# Designing a minibinder for a bacterial DUF35 domain-containing protein

The target is a bacterial DUF35 domain-containing protein: MSYFRAIDPFPLESADQNKLHEFYEYLAADRLVTSCCRHCRRLSWPPRGFCPECVSDEFEWVDLPHEGTVHGFSVQDTGVPAGFQAPLCFAIVKVGGLRIFGPILGADPATLRVGSTVQFSPIRVADDSKGSARHLLAFRPGASAT

The starting minibinder: GEYDFLKIIADYLSEKYGVRFYIKDPNDQLIFIGFVALFLGIPVEELINFMKKNNILEKVKNLLKEILKSKDPAYDYEFIKELSEILDEYQ

Predicted starting complex, target first:
């Protein structure tokens, strides 16, 4: 539970428990989306079922750019969870003016820096308890500028 | 400085859990520390006791509440609200 929250802003739950479950369907389709208020047109991260400004519950899904820039990051040198390999990089990635937390997979910590370019690259993880495929939000280094 | 308490927490995590942080914005740093602590599975009580021992628990609580009041749509309000509620259970 806590592990998924740290990596996954919306823990995988069944569709009947979370109106925003469609976010994971979009991840599986290689789309990075968020909620946009139909009334005031504000974007929110994470996606929300209501607008915090005008309290409208009418929203639409909108695509975000797949490219982002590293706003800040950490390197975990040891003790990473099962399914990940050390060193593991996490970042706040600036995407379309939003701050998105997620892992940067395949990154070399020695070359990663604030301002580095990364690309949205969702990963498939172990199936849920019902045997359905799951995907998590993740990034990979952009085209190498080594 | 005003946000030196964040460095105290970050240094603790670095020494004990082997994580290195590269974040300058104090709001982002606090939020990021919260994510990393959950990722590492650090017991909530361990962090609370550390913050109490160093007299920084109230500073952390106050910063979380400031972030919530900002209503900046770029922040993960559900996560920040959950952190704030957890910490409010401790004095």
């Amino acid at each position: 539970m806590s592990y998924f929250r740290a990596i996954d802003p919306f823990p995988l739950e069944s569709a009947d428990q979370n109106k925003l479950h469609e976010f994971y369907e979009y991840l599986a389709a290689d789309r990075l989306v968020t909620s946009c208020c139909r009334h005031c047109r504000r974007l929110s991260w994470p996606p929300r079922g209501f607008c915090p400004e005008c309290v409208s519950d009418e929203f639409e899904w909108v695509d975000l750019p797949h490219e982002g820039t590293v706003h800040g990051f950490s390197v975990q040198d040891t003790g990473v969870p099962a399914g990940f390999q050390a060193p593991l990089c996490f970042a706040i990635v600036k995407v379309g003016g939003l701050r998105i937390f997620g892992p940067i997979l395949g990154a070399d910590p020695a070359t990663l820096r604030v301002g580095s370019t990364v690309q949205f690259s969702p990963i498939r993880v172990a199936d849920d308890s019902k045997g359905s495929a799951r995907h998590l939000l993740a990034f990979r280094p952009g085209a190498s500028a080594t | 400085g005003e946000y030196d308490f964040l460095k105290i927490i970050a240094d603790y995590l670095s020494e004990k859990y082997g994580v290195r942080f590269y974040i300058k914005d104090p709001n982002d740093q606090l939020i990021f520390i919260g994510f990393v602590a959950l990722f590492l599975g650090i017991p909530v009580e361990e962090l609370i006791n550390f913050m109490k021992k160093n007299n920084i628990l109230e500073k952390v609580k106050n910063l979380l509440k400031e972030i919530l009041k900002s209503k900046d749509p770029a922040y993960d309000y559900e996560f920040i609200k959950e952190l704030s509620e957890i910490l409010d259970e401790y004095q």

Every structure and outcome here is a computed prediction, and none has been checked by experiment.

## Helix 2 and the target's strands

We begin with F32Q, in the binder's second helix, and this variant looks like a better binder than the starting design in the prediction. F32 lies against the target's strands, touching F73, S74, F90, A91, I92 and F101. Glutamine keeps much of that packing and adds hydrogen bonds to target S74 and the backbone of F90. Elsewhere, binder Y22 reaches target V75 and binder A74 pairs with the backbone of target R99, while binder Y77 leaves target R48.

The likely lesson is that this greasy-looking patch holds polar groups that an amide can satisfy and a phenyl ring cannot. The F32Q variant becomes our working design.

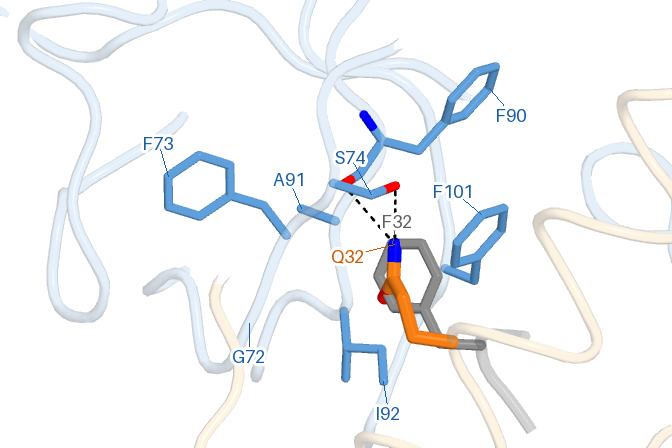
F32Q beside target F73, S74, F90 and I92, with the old side chain in gray, the new one in orange and target residues in blue. The close-ups each come from a single predicted structure, whose polar contacts are dashed; some don't hold up in repeat predictions, and the text doesn't count them.

Next comes R20L+Q32R, which is predicted to bind far more loosely. The model cannot place this binder with any confidence, so we have no new contacts to read. Leucine cannot make the salt bridge that R20, in the binder's strand, forms with target D77, and arginine brings bulk and charge to the close quarters around position 32. Either could be responsible, and we keep neither.

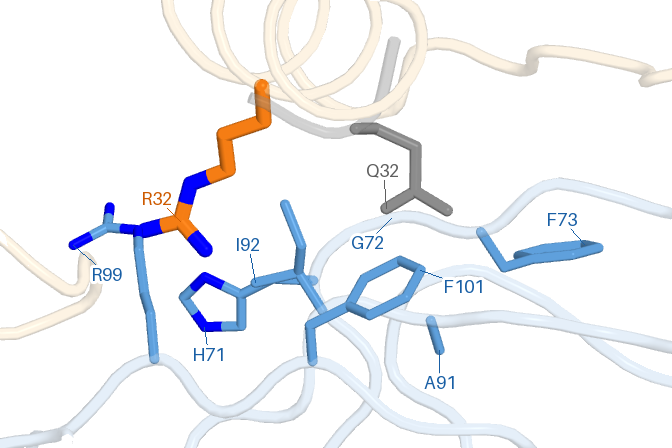
Q32R overlaid on the earlier pose, near target F73, I92, R99 and F101.

## The binder's loops and strand

The binder bearing D76N is expected to engage the target less tightly than the working design does. This loop residue rests on target P46 as either aspartate or asparagine, so the local contact says little. The pose shifts, though: binder D28 gains a hydrogen bond to target H71 but stops packing against R99, and Q32 slips off target F73. That rearrangement may account for the decline. We stay with D76.

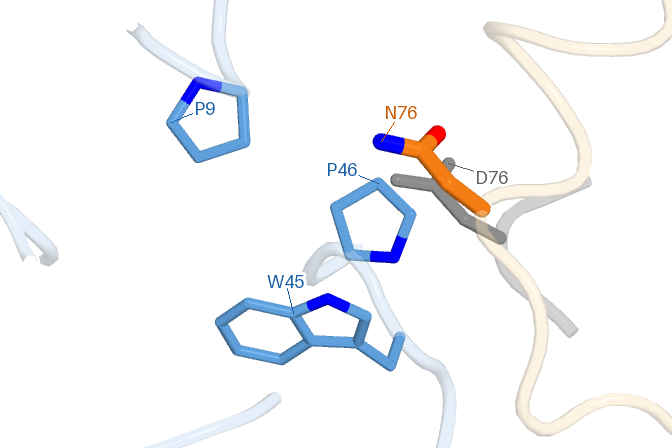
D76N beside target P9, W45 and P46.

Now take R20N, which looks like a much worse binder in the model. Asparagine keeps the backbone hydrogen bond to target V75, but loses arginine's packing against that residue and its salt bridge to D77. Binder F39 also loses touch with target I7. Backbone pairing alone seems insufficient here, and a short, neutral side chain appears to be a poor substitute for a long, positive one. R20 stays.

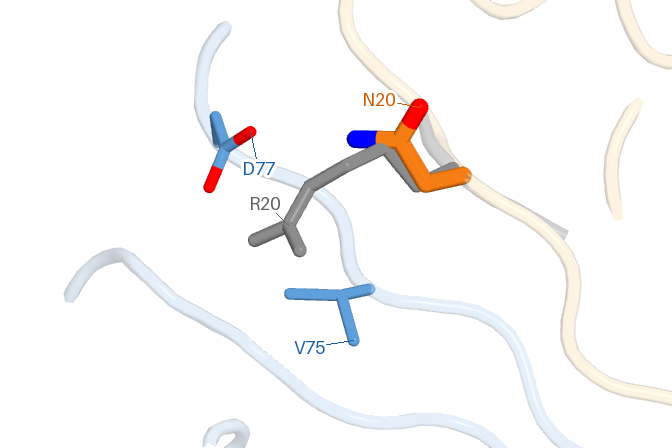
R20N beside target V75 and D77.

With G18K+F39I, the prediction is tighter binding. Position 18, in the loop before the binder's strand, makes the same backbone hydrogen bond to target D77 with either residue. In helix 2, F39 touches target I7, P81 and F90, whereas I39 touches P81, F90 and F101. Q32 also gains a hydrogen bond to the backbone of target I92.

A compact, branched side chain may let the helix settle more snugly, and lysine may suit the acidic neighbor D77, but we cannot divide the credit. Both edits enter the working design.

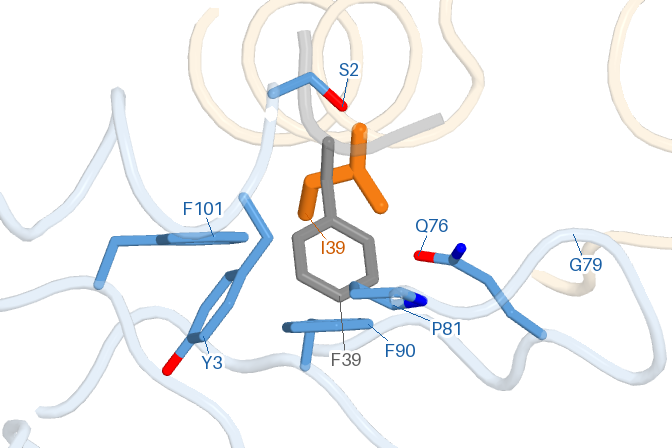
F39I among target Q76, P81, F90 and F101.

On this new background we revisit D76N, and the binder is modelled to engage the target about as tightly as the working design does. Again both side chains rest on target P46, and this time the pose holds. So the earlier penalty seems to depend on context more than on any need for a negative charge. With nothing gained, we retain D76.

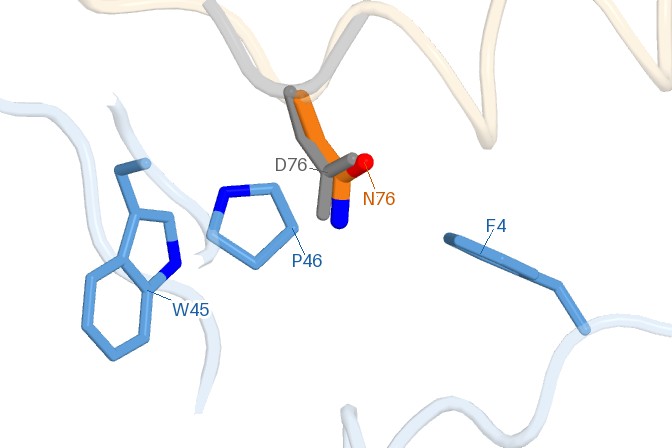
D76N beside target F4, W45 and P46.

## Along the strand and helix 2

The Y17T+D28M+G41N variant looks like a far worse binder, with no dependable pose in the prediction. In the working design, Y17 only grazes target T78, and G41 has no lasting contact. D28, in helix 2, lies against target I92 and forms a salt bridge with R99, which methionine cannot do. That makes D28M a natural suspect, although the other edits could disturb the binder's own fold. We drop all three.

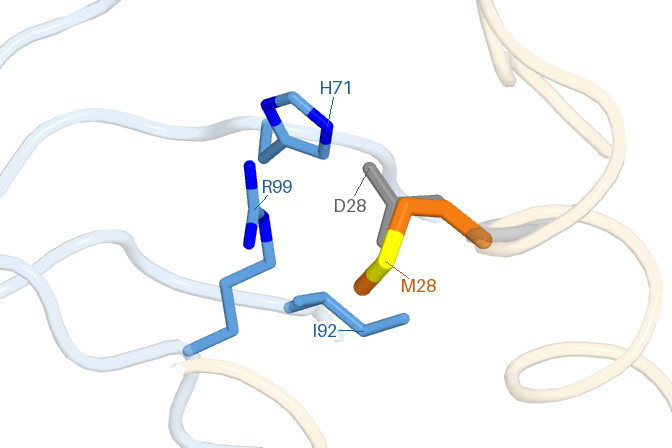
D28M near target H71, I92 and R99.

As for F35Y, further along helix 2, predicted binding is essentially unchanged. Either ring sits against target A6 and F101, and the added hydroxyl finds no hydrogen-bonding partner on the target. Q32 loses its packing and backbone hydrogen bond with target I92, at no evident net cost. We keep phenylalanine.

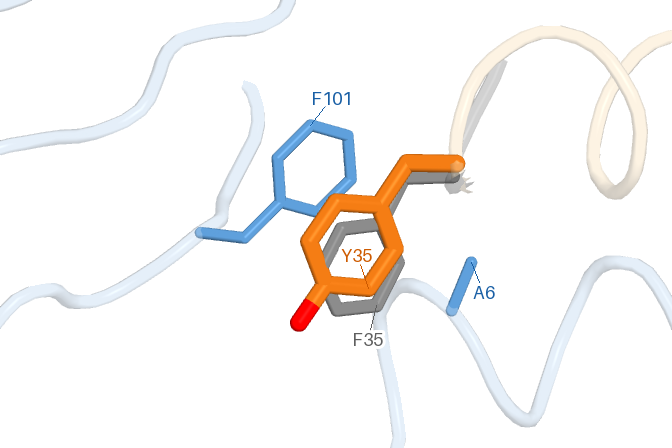
F35Y beside target A6 and F101.

The binder bearing V19D is predicted to engage the target far less tightly than the working design does, and it finds no reliable placement. V19 belongs to the binder's strand and leans on target Q76. Aspartate is a poor strand former, and it would put a negative charge near target D77. Either effect could upset the pairing between the two proteins' strands, so valine remains.

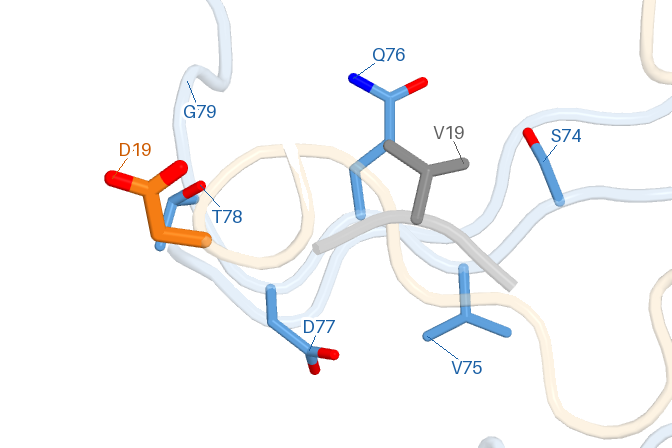
V19D overlaid on the earlier pose, alongside target V75, Q76 and D77.

## Helix 2 and the loop beside target R99

The A37I+L38A+A74S variant looks like a better binder than the working design in the model. In helix 2, position 37 has no consistent target contact before or after. Shortening L38 gives up packing on target S2 and leaves only a brush with A6, a residue that binder F35 also stops touching.

The visible gains are in the loop. Binder S74 keeps alanine's backbone pairing with target R99, adds a further hydrogen bond to that residue, and nestles against L98. Nearby, binder D72 forms a salt bridge with R99. A small hydroxyl plausibly helps fasten this loop, though serine's contribution is not isolated. We carry all three edits forward.

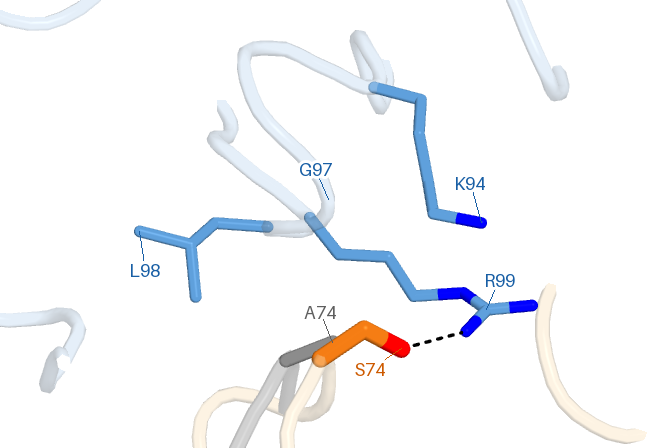
Binder edit A74S beside target K94, G97, L98 and R99.

Returning to F35Y, we again get a prediction of binding much like the working design's. F35 now touches target P9 and F101. Tyrosine keeps only F101, and Q32 loses its own contact with that ring. On both backgrounds, then, the hydroxyl seems tolerated without being useful, and F35 stays.

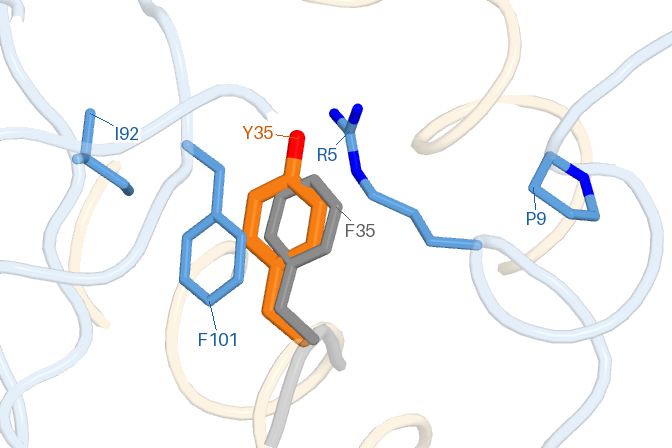
F35Y near target R5, P9, I92 and F101.

The binder bearing A38S+S74D is expected to hold the target less tightly than the working design does. S38 only skims target Y3 and A6. Binder D74 keeps the backbone pairing with target R99 and forms salt bridges with K94 and R99, but leaves L98. Q32 also loses its hydrogen bond to the backbone of target I92.

Notice that new salt bridges need not improve a design. The cost of stripping water from a carboxylate may cancel their benefit, or serine may weaken helix 2. We adopt neither edit.

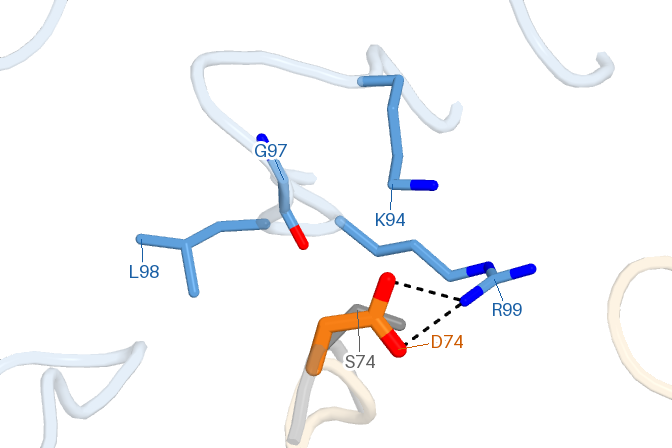
Binder edit S74D beside target K94, L98 and R99.

Next is D28P, which looks like a much worse binder, as the prediction yields no trustworthy complex. Proline removes the charge that pairs with target R99, and it may distort helix 2 where it meets target I92. Both designs that replace D28 fare badly, which fits a role for the salt bridge without proving one. We keep the aspartate.

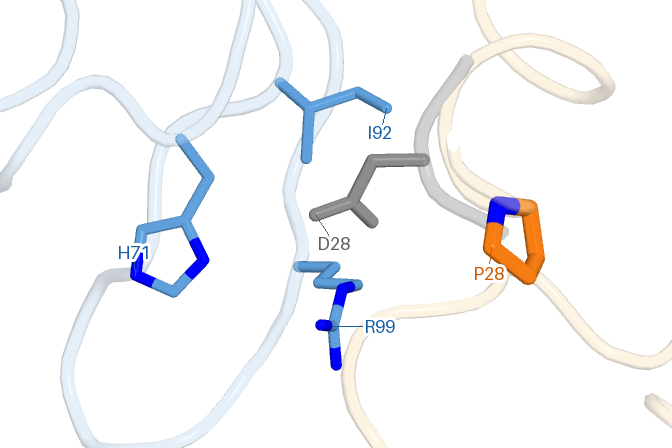
D28P overlaid on the earlier pose, near target H71, I92 and R99.

## The center and edges of the interface

With R20K+Q32H, computed binding is about the same as for the working design. K20 keeps the backbone hydrogen bond to target V75, but loses the packing there and the salt bridge to D77. H32 still hydrogen-bonds to target S74 and touches F73, F101 and now A91, while the bonds to the F90 and I92 backbone disappear.

This refines our reading of R20N. The salt bridge itself seems dispensable, at least alongside H32, and what lysine shares with arginine is length and positive charge. Histidine, like glutamine, offers a polar group to target S74. The working design is unchanged.

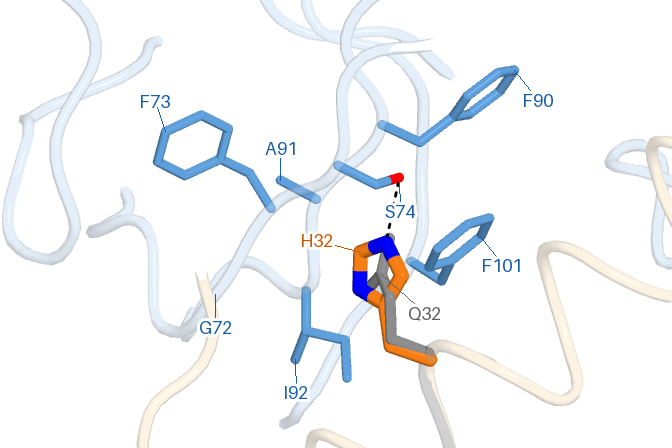
Q32H among target F73, S74, F90, A91 and F101.

The binder bearing E78H, in helix 5, is predicted to engage the target about as tightly as the working design does. Histidine still rests on target P46 but gives up glutamate's salt bridge with R48. That ion pair probably contributes little, as is common when water can compete for both partners. We retain E78.

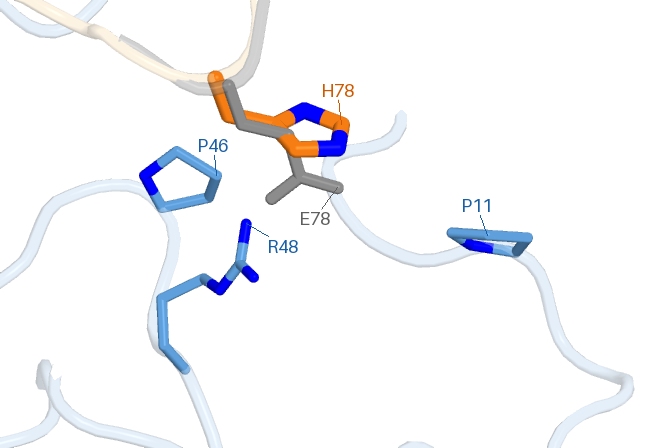
E78H near target P11, P46 and R48.

The Y17R variant looks neither better nor worse than the working design in the model. In helix 1, tyrosine's faint contact with target T78 gives way to a hydrogen bond involving the backbone, while binder S74 loses its packing against target L98. These changes either offset each other or matter little, and we leave Y17 in place.

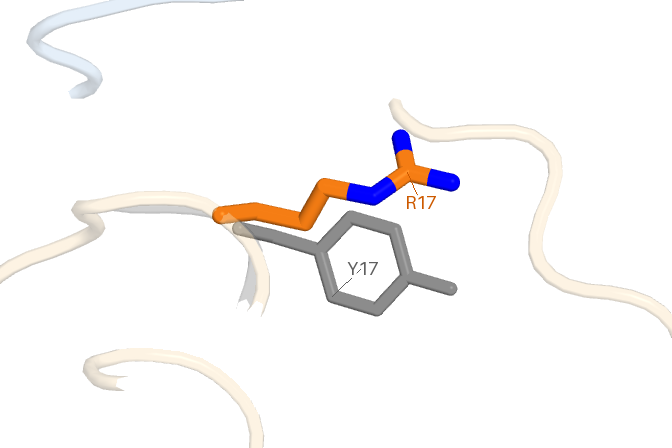
Y17R, with no target residue close enough to be drawn.

## What this target wants

The best design overall carries G18K+F32Q+A37I+L38A+F39I+A74S. It is predicted to bind far better than the starting design, with a confidently modelled interface.

Its sequence: GEYDFLKIIADYLSEKYKVRFYIKDPNDQLIQIGFVIAILGIPVEELINFMKKNNILEKVKNLLKEILKSKDPSYDYEFIKELSEILDEYQ

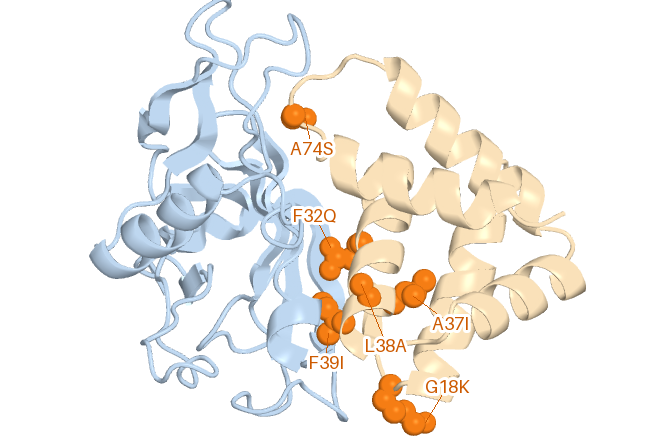
The final complex, with the target in pale blue, the binder in pale orange and side chains that differ from the start as orange spheres.

The predictions favor a binder whose residues 18, 20 and 22 pair through their backbones with target D77, V75 and F73. Along that stretch, they favor a strand-forming valine at 19 and a long, positive side chain at 20.

On helix 2, they favor glutamine at 32, reaching target S74 and the backbone of F90 and I92, with histidine tolerated alongside K20. Around it go an aromatic ring at 35 against target F101 and a hydrophobic residue at 39, such as isoleucine, against P81 and F90. Target R99 is best met by binder D28 and D72, together with a small, neutral serine at 74. Binder positions 17 and 78 appear more forgiving.

The predictions argue against aspartate at 19, asparagine at 20 and proline at 28. They also disfavor leucine at 20, methionine at 28, arginine at 32 and aspartate at 74, though we see each of those only in combination with other edits.